Side-chain replacements in a minibinder against a YjjG family nucleotidase

The starting design was an 81-residue minibinder with two helices, an acidic linker and an aromatic-rich tail. It had no well-defined placement on its target, a noncanonical pyrimidine nucleotidase of the YjjG family from Flavobacteriaceae. All structures and binding effects described here, however plausible, were computed and not measured.

Target sequence: MAQLELTDIFFDLDHTLWDFEKNSEITFNLIFEKHSINIDLNSFMNVYRPVNFKYWNMYRRNQIDSENLRFYRLKEVFETLKIKSDKQLINLIAEEYINYLSDQIHLFPDAQLTLNYLANKYRLHIITNGFEKIQHKKIKSSKIDHFFETVTTAEGSGFKKPDQRIFEHALKKAKTHQHNSLMIGDSLEADIQGAKDFGMEAIYFGKKPNFEIDYVENLKDLKTVL

Starting design: MSIEEFLEELLEELEEIMYELGQMMIIIYENDDDDDDDDDDELYKFLLRFSNKLRFIFWEIFMYMKDNGLLDGYDYWYDYF

Co-folded model of the target and the binder:
């Protein structure tokens, strides 16, 4: 199956271009320093990651709303680490985290250079399960917004990956077709399988999986295959 | 059933248990308006310790499966904030 007519590349944002884990860690560090919270950042992040994952899974399953997710993920971490906190402090940190996170600028290595290379050959787009204003702020803050002709979000479209309807919406917005289009992302189910089920080509961004799939471990490797 | 299917089912069961524990902990916290009741404090602390043990087990299984490309039927989610 040849990619003779590839014209459009659709990227996931978080964990593909925008280094969410790094930016999250930096954001918490800034907040803890700002408020003189004496906490070992590595210990905090080691508890936070699985707790945050749990609450986001609950949110995905409609078992918690966003307000309670923001509060309880922090409350549980502080209680696990036996750090004194009250409701007012937790709410302050939760609000500042949201506000400061999307201001962070860190991309995965070689993202700018890779996007610059690909933009000379292809039209570039974003498909993200995130929120409209937040995702636009991330790409603007990290200075990659100018590379993308369209940005499709779950909030804006009303559907999320791997639902085929978000891919359909994105292709209509970009005025292109699935056989001319490539999806690049870090989620095997949402990005790769979702795109393939819709009829798009896909490249997984991440460590080599245990099964056969087109993949790159580093963004710069896209320049050798595209 | 394959080992991958077993581990995915185990993750889903652990998620359900952790969800139920989390809901109980939230209820105890929200009902704690005058806390001279040591029994509620001890129950909350027990549930937190138990939840932490399950979370540790869950996270180890999840990360093993993710790092080895074994999550083809399990949707994992990354936060957006």
């Amino acid at each position: 199956m040849a990619q003779l007519e590839l014209t459009d590349i659709f990227f996931d944002l978080d964990h593909t271009l925008w280094d969410f884990e790094k930016n999250s860690e930096i954001t918490f560090n800034l907040i803890f320093e700002k408020h003189s919270i004496n906490i070992d950042l590595n210990s905090f992040m080691n508890v936070y990651r699985p707790v945050n994952f749990k609450y986001w899974n609950m949110y995905r399953r409609n078992q918690i709303d966003s307000e309670n997710l923001r509060f309880y993920r922090l409350k549980e971490v502080f209680e696990t680490l036996k750090i004194k906190s009250d409701k007012q402090l937790i709410n302050l940190i939760a609000e500042e985290y949201i506000n400061y996170l999307s201001d962070q600028i860190h991309l995965f290595p070689d993202a700018q250079l890779t996007l610059n290379y690909l933009a000379n050959k292809y039209r570039l787009h974003i498909i993200t399960n995130g929120f409209e204003k937040i995702q636009h702020k991330k790409i603007k803050s990290s200075k990659i917004d100018h590379f993308f002709e369209t940005v499709t979000t779950a909030e804006g479209s009303g559907f999320k990956k791997p639902d085929q309807r978000i891919f359909e919406h994105a292709l209509k917005k970009a005025k292109t077709h699935q056989h001319n289009s490539l999806m690049i992302g870090d989620s095997l189910e949402a990005d790769i399988q979702g795109a393939k089920d819709f009829g798009m080509e896909a490249i997984y961004f991440g460590k080599k999986p245990n099964f056969e799939i087109d993949y790159v471990e580093n963004l710069k490797d896209l320049k050798t295959v595209l | 059933m394959s080992i991958e299917e077993f581990l995915e089912e185990l993750l889903e069961e652990l998620e359900e248990i952790m969800y139920e524990l989390g809901q109980m902990m939230i209820i105890i916290y929200e009902n704690d308006d005058d806390d001279d009741d040591d029994d509620d404090d001890e129950l909350y602390k027990f549930l937190l310790r138990f939840s932490n043990k399950l979370r540790f087990i869950f996270w180890e299984i999840f990360m093993y499966m993710k790092d080895n490309g074994l999550l083809d039927g399990y949707d994992y989610w990354y936060d957006y904030f």

Each design carried one replacement in the parent sequence, meaning the best binder sequence up to that point.

Design 1. The replacement was Y to R at position 78, in the binder's tail, where the tyrosine had no assignable contacts. Predicted binding was reduced. The binder still lacked a reliable pose, so contacts could not explain the cost of exchanging a ring for a positive charge.

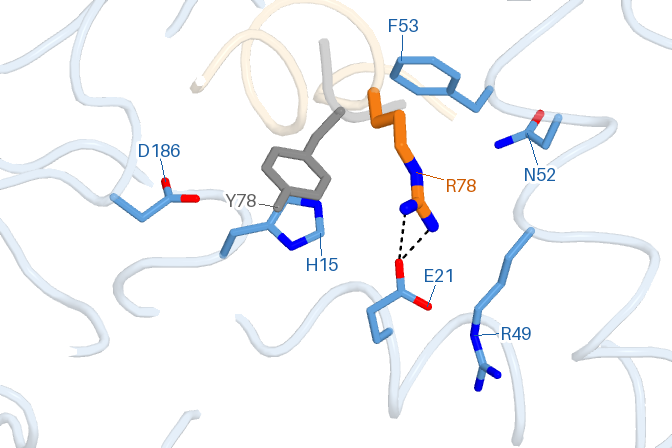
Y to R at position 78, with the old side chain gray, the new one orange and target residues, including H15, N52 and F53, blue. These views use one predicted model apiece and draw its polar contacts as dashes; some don't hold up in repeat predictions, and the text doesn't count them.

Design 2. The neighboring tail residue, also without known partners, went from W to K at position 77. This design was a poorer predicted binder. Its placement remained uncertain, though losing a large nonpolar surface may have mattered.

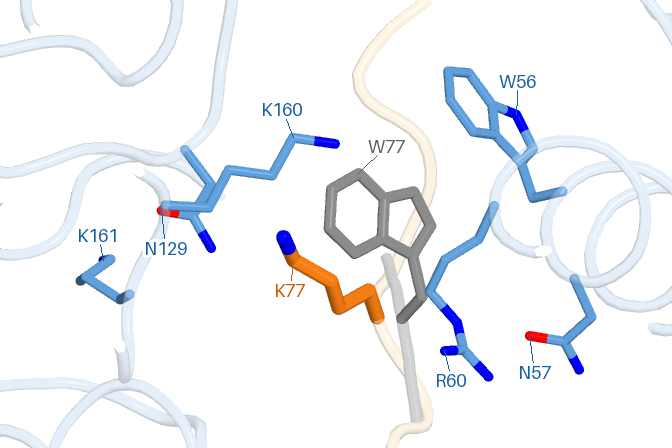
W to K at position 77, with target residues including W56, R60 and K160.

Design 3. In the second helix, R to H at position 55 replaced an arginine whose contacts were undefined. The result was expected to be a weaker binder. Histidine is shorter and mostly neutral, but no dependable pose emerged to show whether either property mattered.

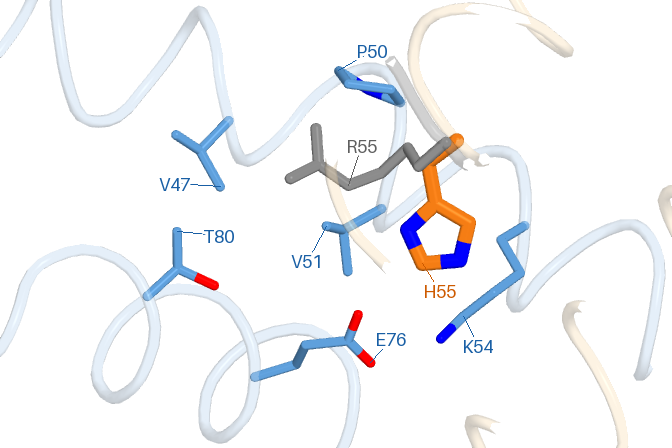
R to H at position 55, with target residues including P50, V51 and E76.

Design 4. In the first helix, I to V at position 26 trimmed a carbon from a side chain with no established partner. Predicted binding was reduced. The complex stayed unresolved; valine's lower preference for helices was one possible cause.

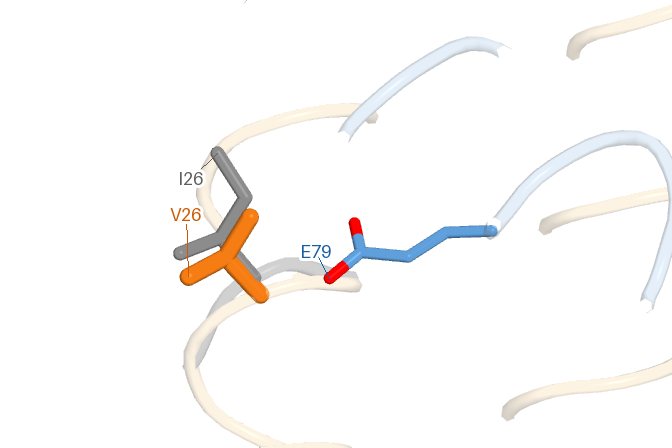
I to V at position 26 near target E79, with the old binder laid onto the new pose.

Design 5. G to W at position 69 put a bulky ring in the loop after the second helix, where the glycine had no defined contacts. Predicted binding was essentially unchanged. With the binder still unplaced, nothing suggested that the ring had found a partner, and the starting design remained the parent sequence.

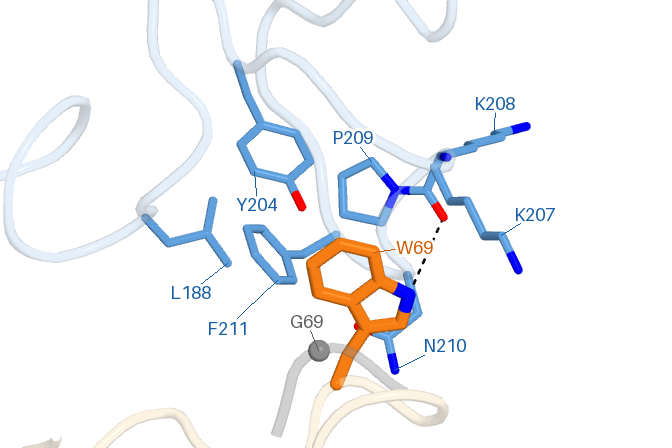
G to W at position 69, with target residues including L188, N210 and F211.

Design 6. Y to F at position 19 removed the hydroxyl from a first-helix tyrosine with no assignable contacts. This design was a better predicted binder and became the parent sequence. The binder now took a defined pose, with its F19 against target M58 and Q63. Phenylalanine probably suited the spot because it could lie against methionine without burying a polar group.

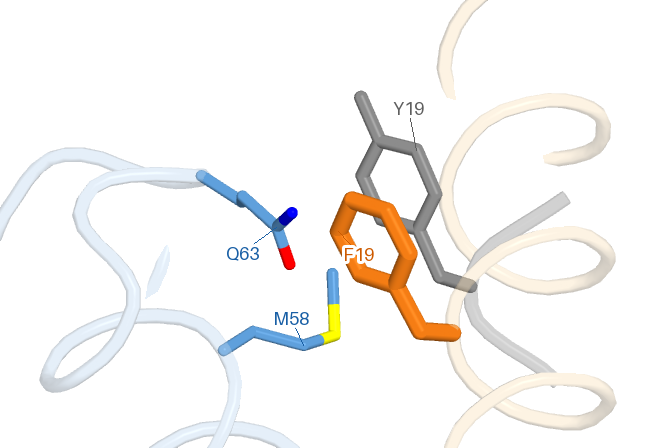
Y to F at position 19, with target M58 and Q63.

Design 7. E to T at position 15 replaced a first-helix glutamate that formed a salt bridge with target R61 and both touched and hydrogen-bonded to target N57. Predicted binding was greatly reduced. The defined pose was lost, probably because short, neutral threonine could match neither glutamate's reach nor its charge.

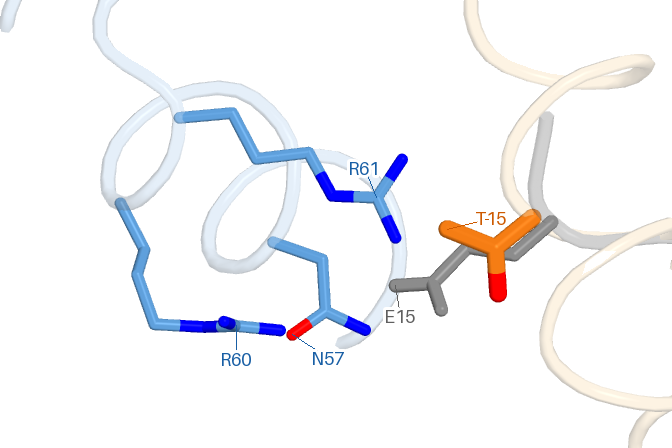
E to T at position 15, laid onto the earlier design's pose, with target N57, R60 and R61.

Design 8. R to K at position 55 changed the second-helix arginine, which now rested against target P50 and V51. The replacement was predicted to destabilize the complex. Lysine kept the charge but the binder could no longer be placed, suggesting that arginine's length or flat guanidinium group mattered.

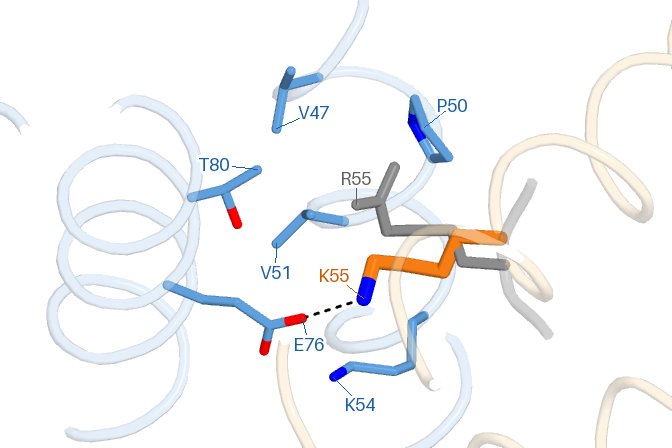
R to K at position 55, with target residues including P50, V51 and E76.

Design 9. R to W at position 55 offered the same target pair, P50 and V51, a large aromatic ring. This design was expected to be a weaker binder. It had no reliable pose. Taken with histidine and lysine, the result implied that neither a ring nor a positive charge alone could stand in for arginine.

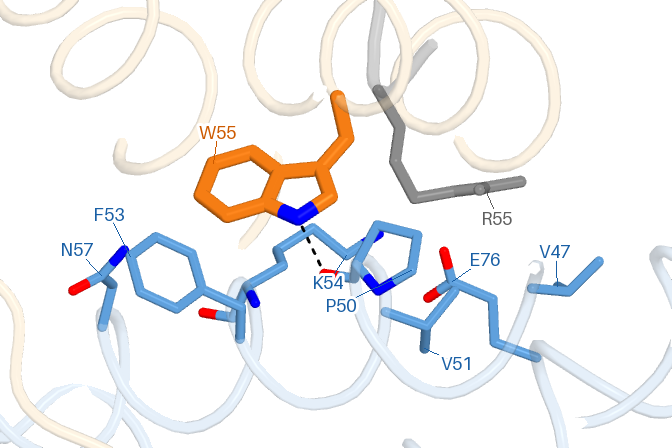
R to W at position 55, with target residues including P50, V51 and K54.

Design 10. L to Y at position 71 enlarged a tail residue that only grazed target L188. Predicted binding was reduced. The placement became uncertain, a result that so faint an original contact did not explain.

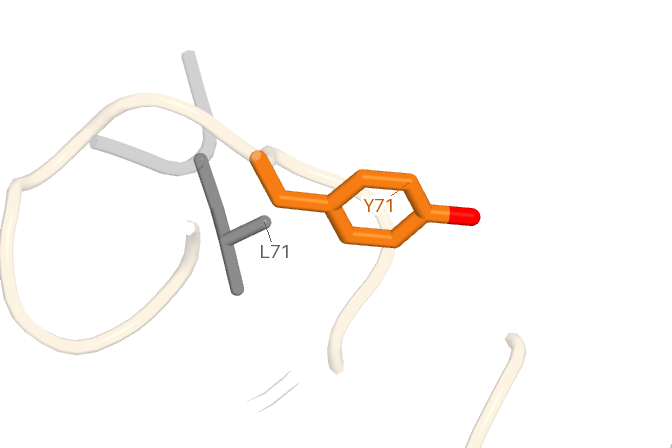
L to Y at position 71, with no target residue close enough to be drawn.

Design 11. D to T at position 72 replaced a tail aspartate that hydrogen-bonded to the backbone of target N210 and lay against N210 and F211. Predicted binding was about the same, and the parent sequence was kept. Threonine only brushed those two residues. Elsewhere, binder D75 gained a salt bridge with target R60, and binder Y78 moved from target R60 to H15. Binder W77 lost its contact with target H15, and binder F81 its backbone hydrogen bond to target W56. These gains and losses may have offset each other.

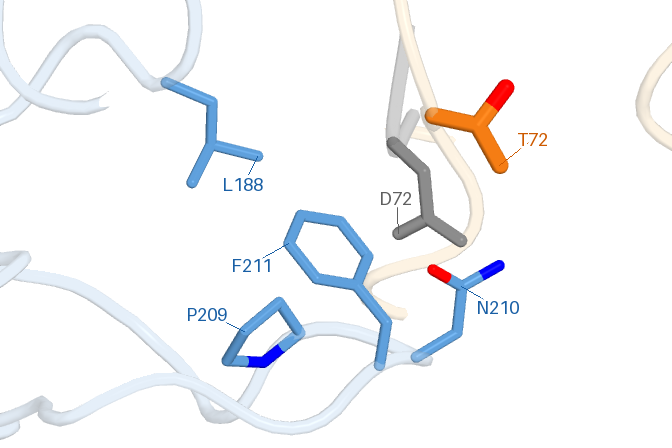
D to T at position 72, with target L188, P209, N210 and F211.

Design 12. D to E at position 72 lengthened the same aspartate, beside target N210 and F211, while keeping its charge. This left predicted binding effectively unchanged and was not carried forward. Glutamate retained only the packing against target F211. Both replacements here suggested that the hydrogen bond to target N210 was dispensable.

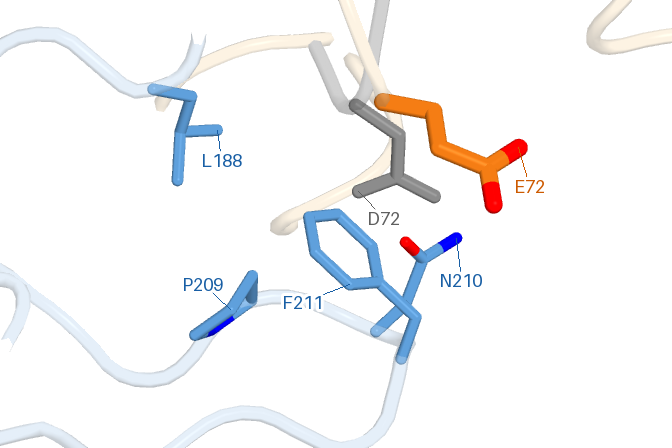
D to E at position 72, with target L188, P209, N210 and F211.

Design 13. E to P at position 30 replaced a first-helix glutamate that hydrogen-bonded to target Y72. The design was a much poorer predicted binder. No clear pose survived. Proline's side chain cannot make that bond and tends to disrupt helices, and either effect could have been responsible.

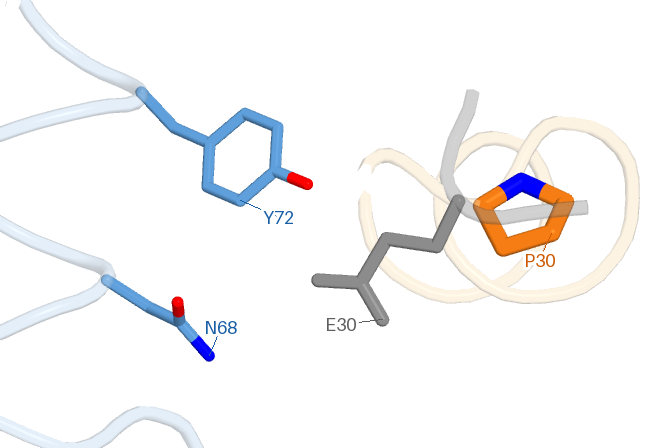
E to P at position 30, laid onto the earlier design's pose, with target N68 and Y72.

Design 14. F to M at position 58 exchanged a second-helix ring, which sat against target F53, for a flexible nonpolar chain. The replacement was predicted to destabilize the complex severely. The binder lost its defined placement, suggesting that target F53 called for a broad, rigid ring and that hydrophobicity alone was insufficient.

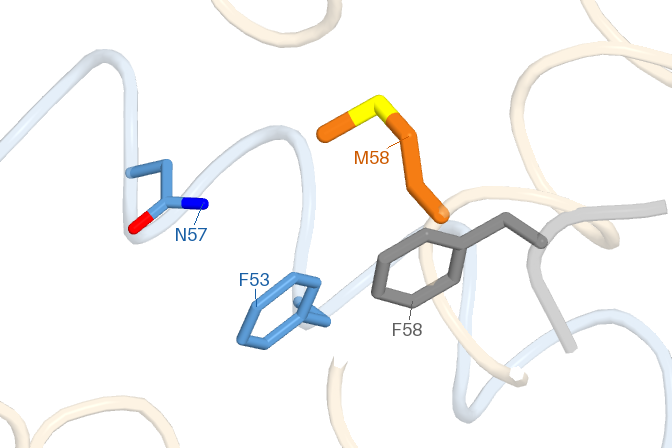
F to M at position 58, with target F53 and N57.

Design 15. D to G at position 79 removed a tail side chain that hydrogen-bonded to target H15 and N52, pressed against target F20 and W56, and lay near the like charge of target E21. This design was expected to be a much stronger binder and became the parent sequence. Glycine only skimmed target F20 and W56. Binder M18 and L70 gained contacts with target K54 and N210, respectively, and binder D75 gained a backbone hydrogen bond to target R60. Binder E15 lost its hydrogen bond and packing with target N57, and binder Q23 lost its packing with target M58. Relief of charge repulsion, perhaps helped by a more flexible tail, apparently outweighed the lost interactions.

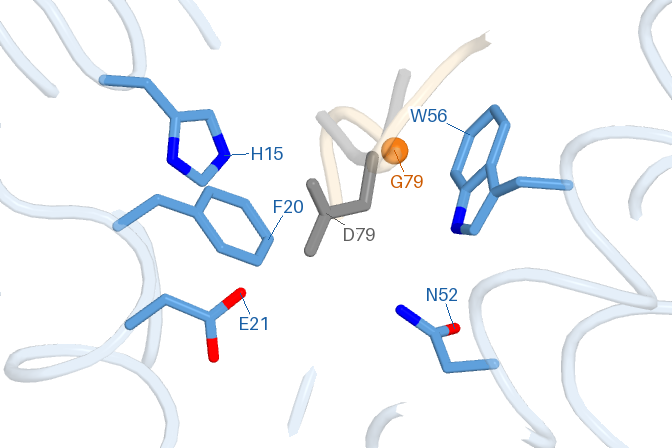
D to G at position 79, with target H15, F20, E21, N52 and W56.

Design 16. G to A at position 73 added a methyl group to a tail residue in marginal contact with target E189. Predicted binding was reduced. Alanine found no lasting partner. Binder E15 gained a salt bridge with target R60 and binder Q23 returned to target M58, but binder M18 and D72 lost their packing against target K54 and F211, respectively. Binder D75 also came near the like charge of target E189. Glycine may have allowed a turn that kept those acids apart.

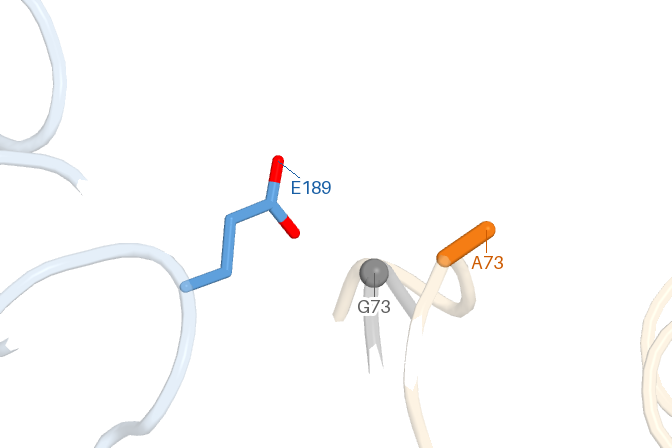
G to A at position 73, with target E189.

The best overall was design 15, which carried Y to F at position 19 and D to G at position 79. It was a far better predicted binder than the starting design, with a confidently modelled interface.

Final design: MSIEEFLEELLEELEEIMFELGQMMIIIYENDDDDDDDDDDELYKFLLRFSNKLRFIFWEIFMYMKDNGLLDGYDYWYGYF

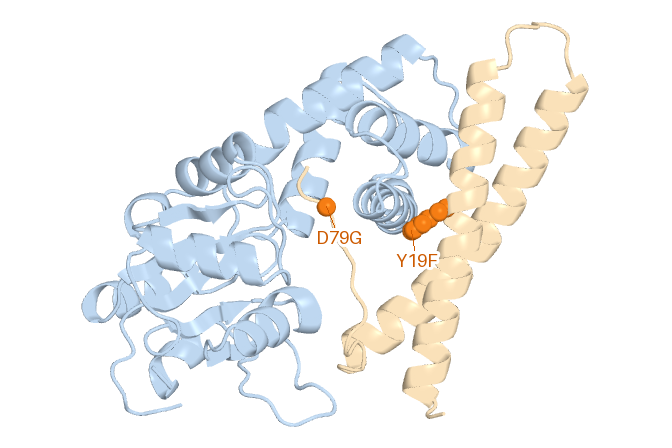
The whole final complex, with the target pale blue, the binder pale orange and the replacements at positions 19 and 79 as orange spheres.

On the binder's first helix, the predictions favored a ring without a hydroxyl at position 19, lying against target K54, N57, M58, R61 and Q63. They also favored glutamates at binder positions 15 and 30, reaching target R61 and Y72, respectively. On the second helix they favored an aromatic ring at position 58, against target F53, and arginine at position 55, which in the final design combined packing against target P50 and V51 with a salt bridge to target E76.

In the tail, the predictions favored aromatic residues, with glycine at positions 73 and 79. Binder W77 lay against target W56, Y59, R60 and K160, and binder Y78 against target H15 and F53. Binder Y80 and F81 gathered around target W56 and F131, though neither was varied. Binder position 72 tolerated both threonine and glutamate. The predictions argued against placing an acid near target E21 and possibly E189, and against giving the binder basic residues at positions 77 and 78, tyrosine at 71 or proline at 30.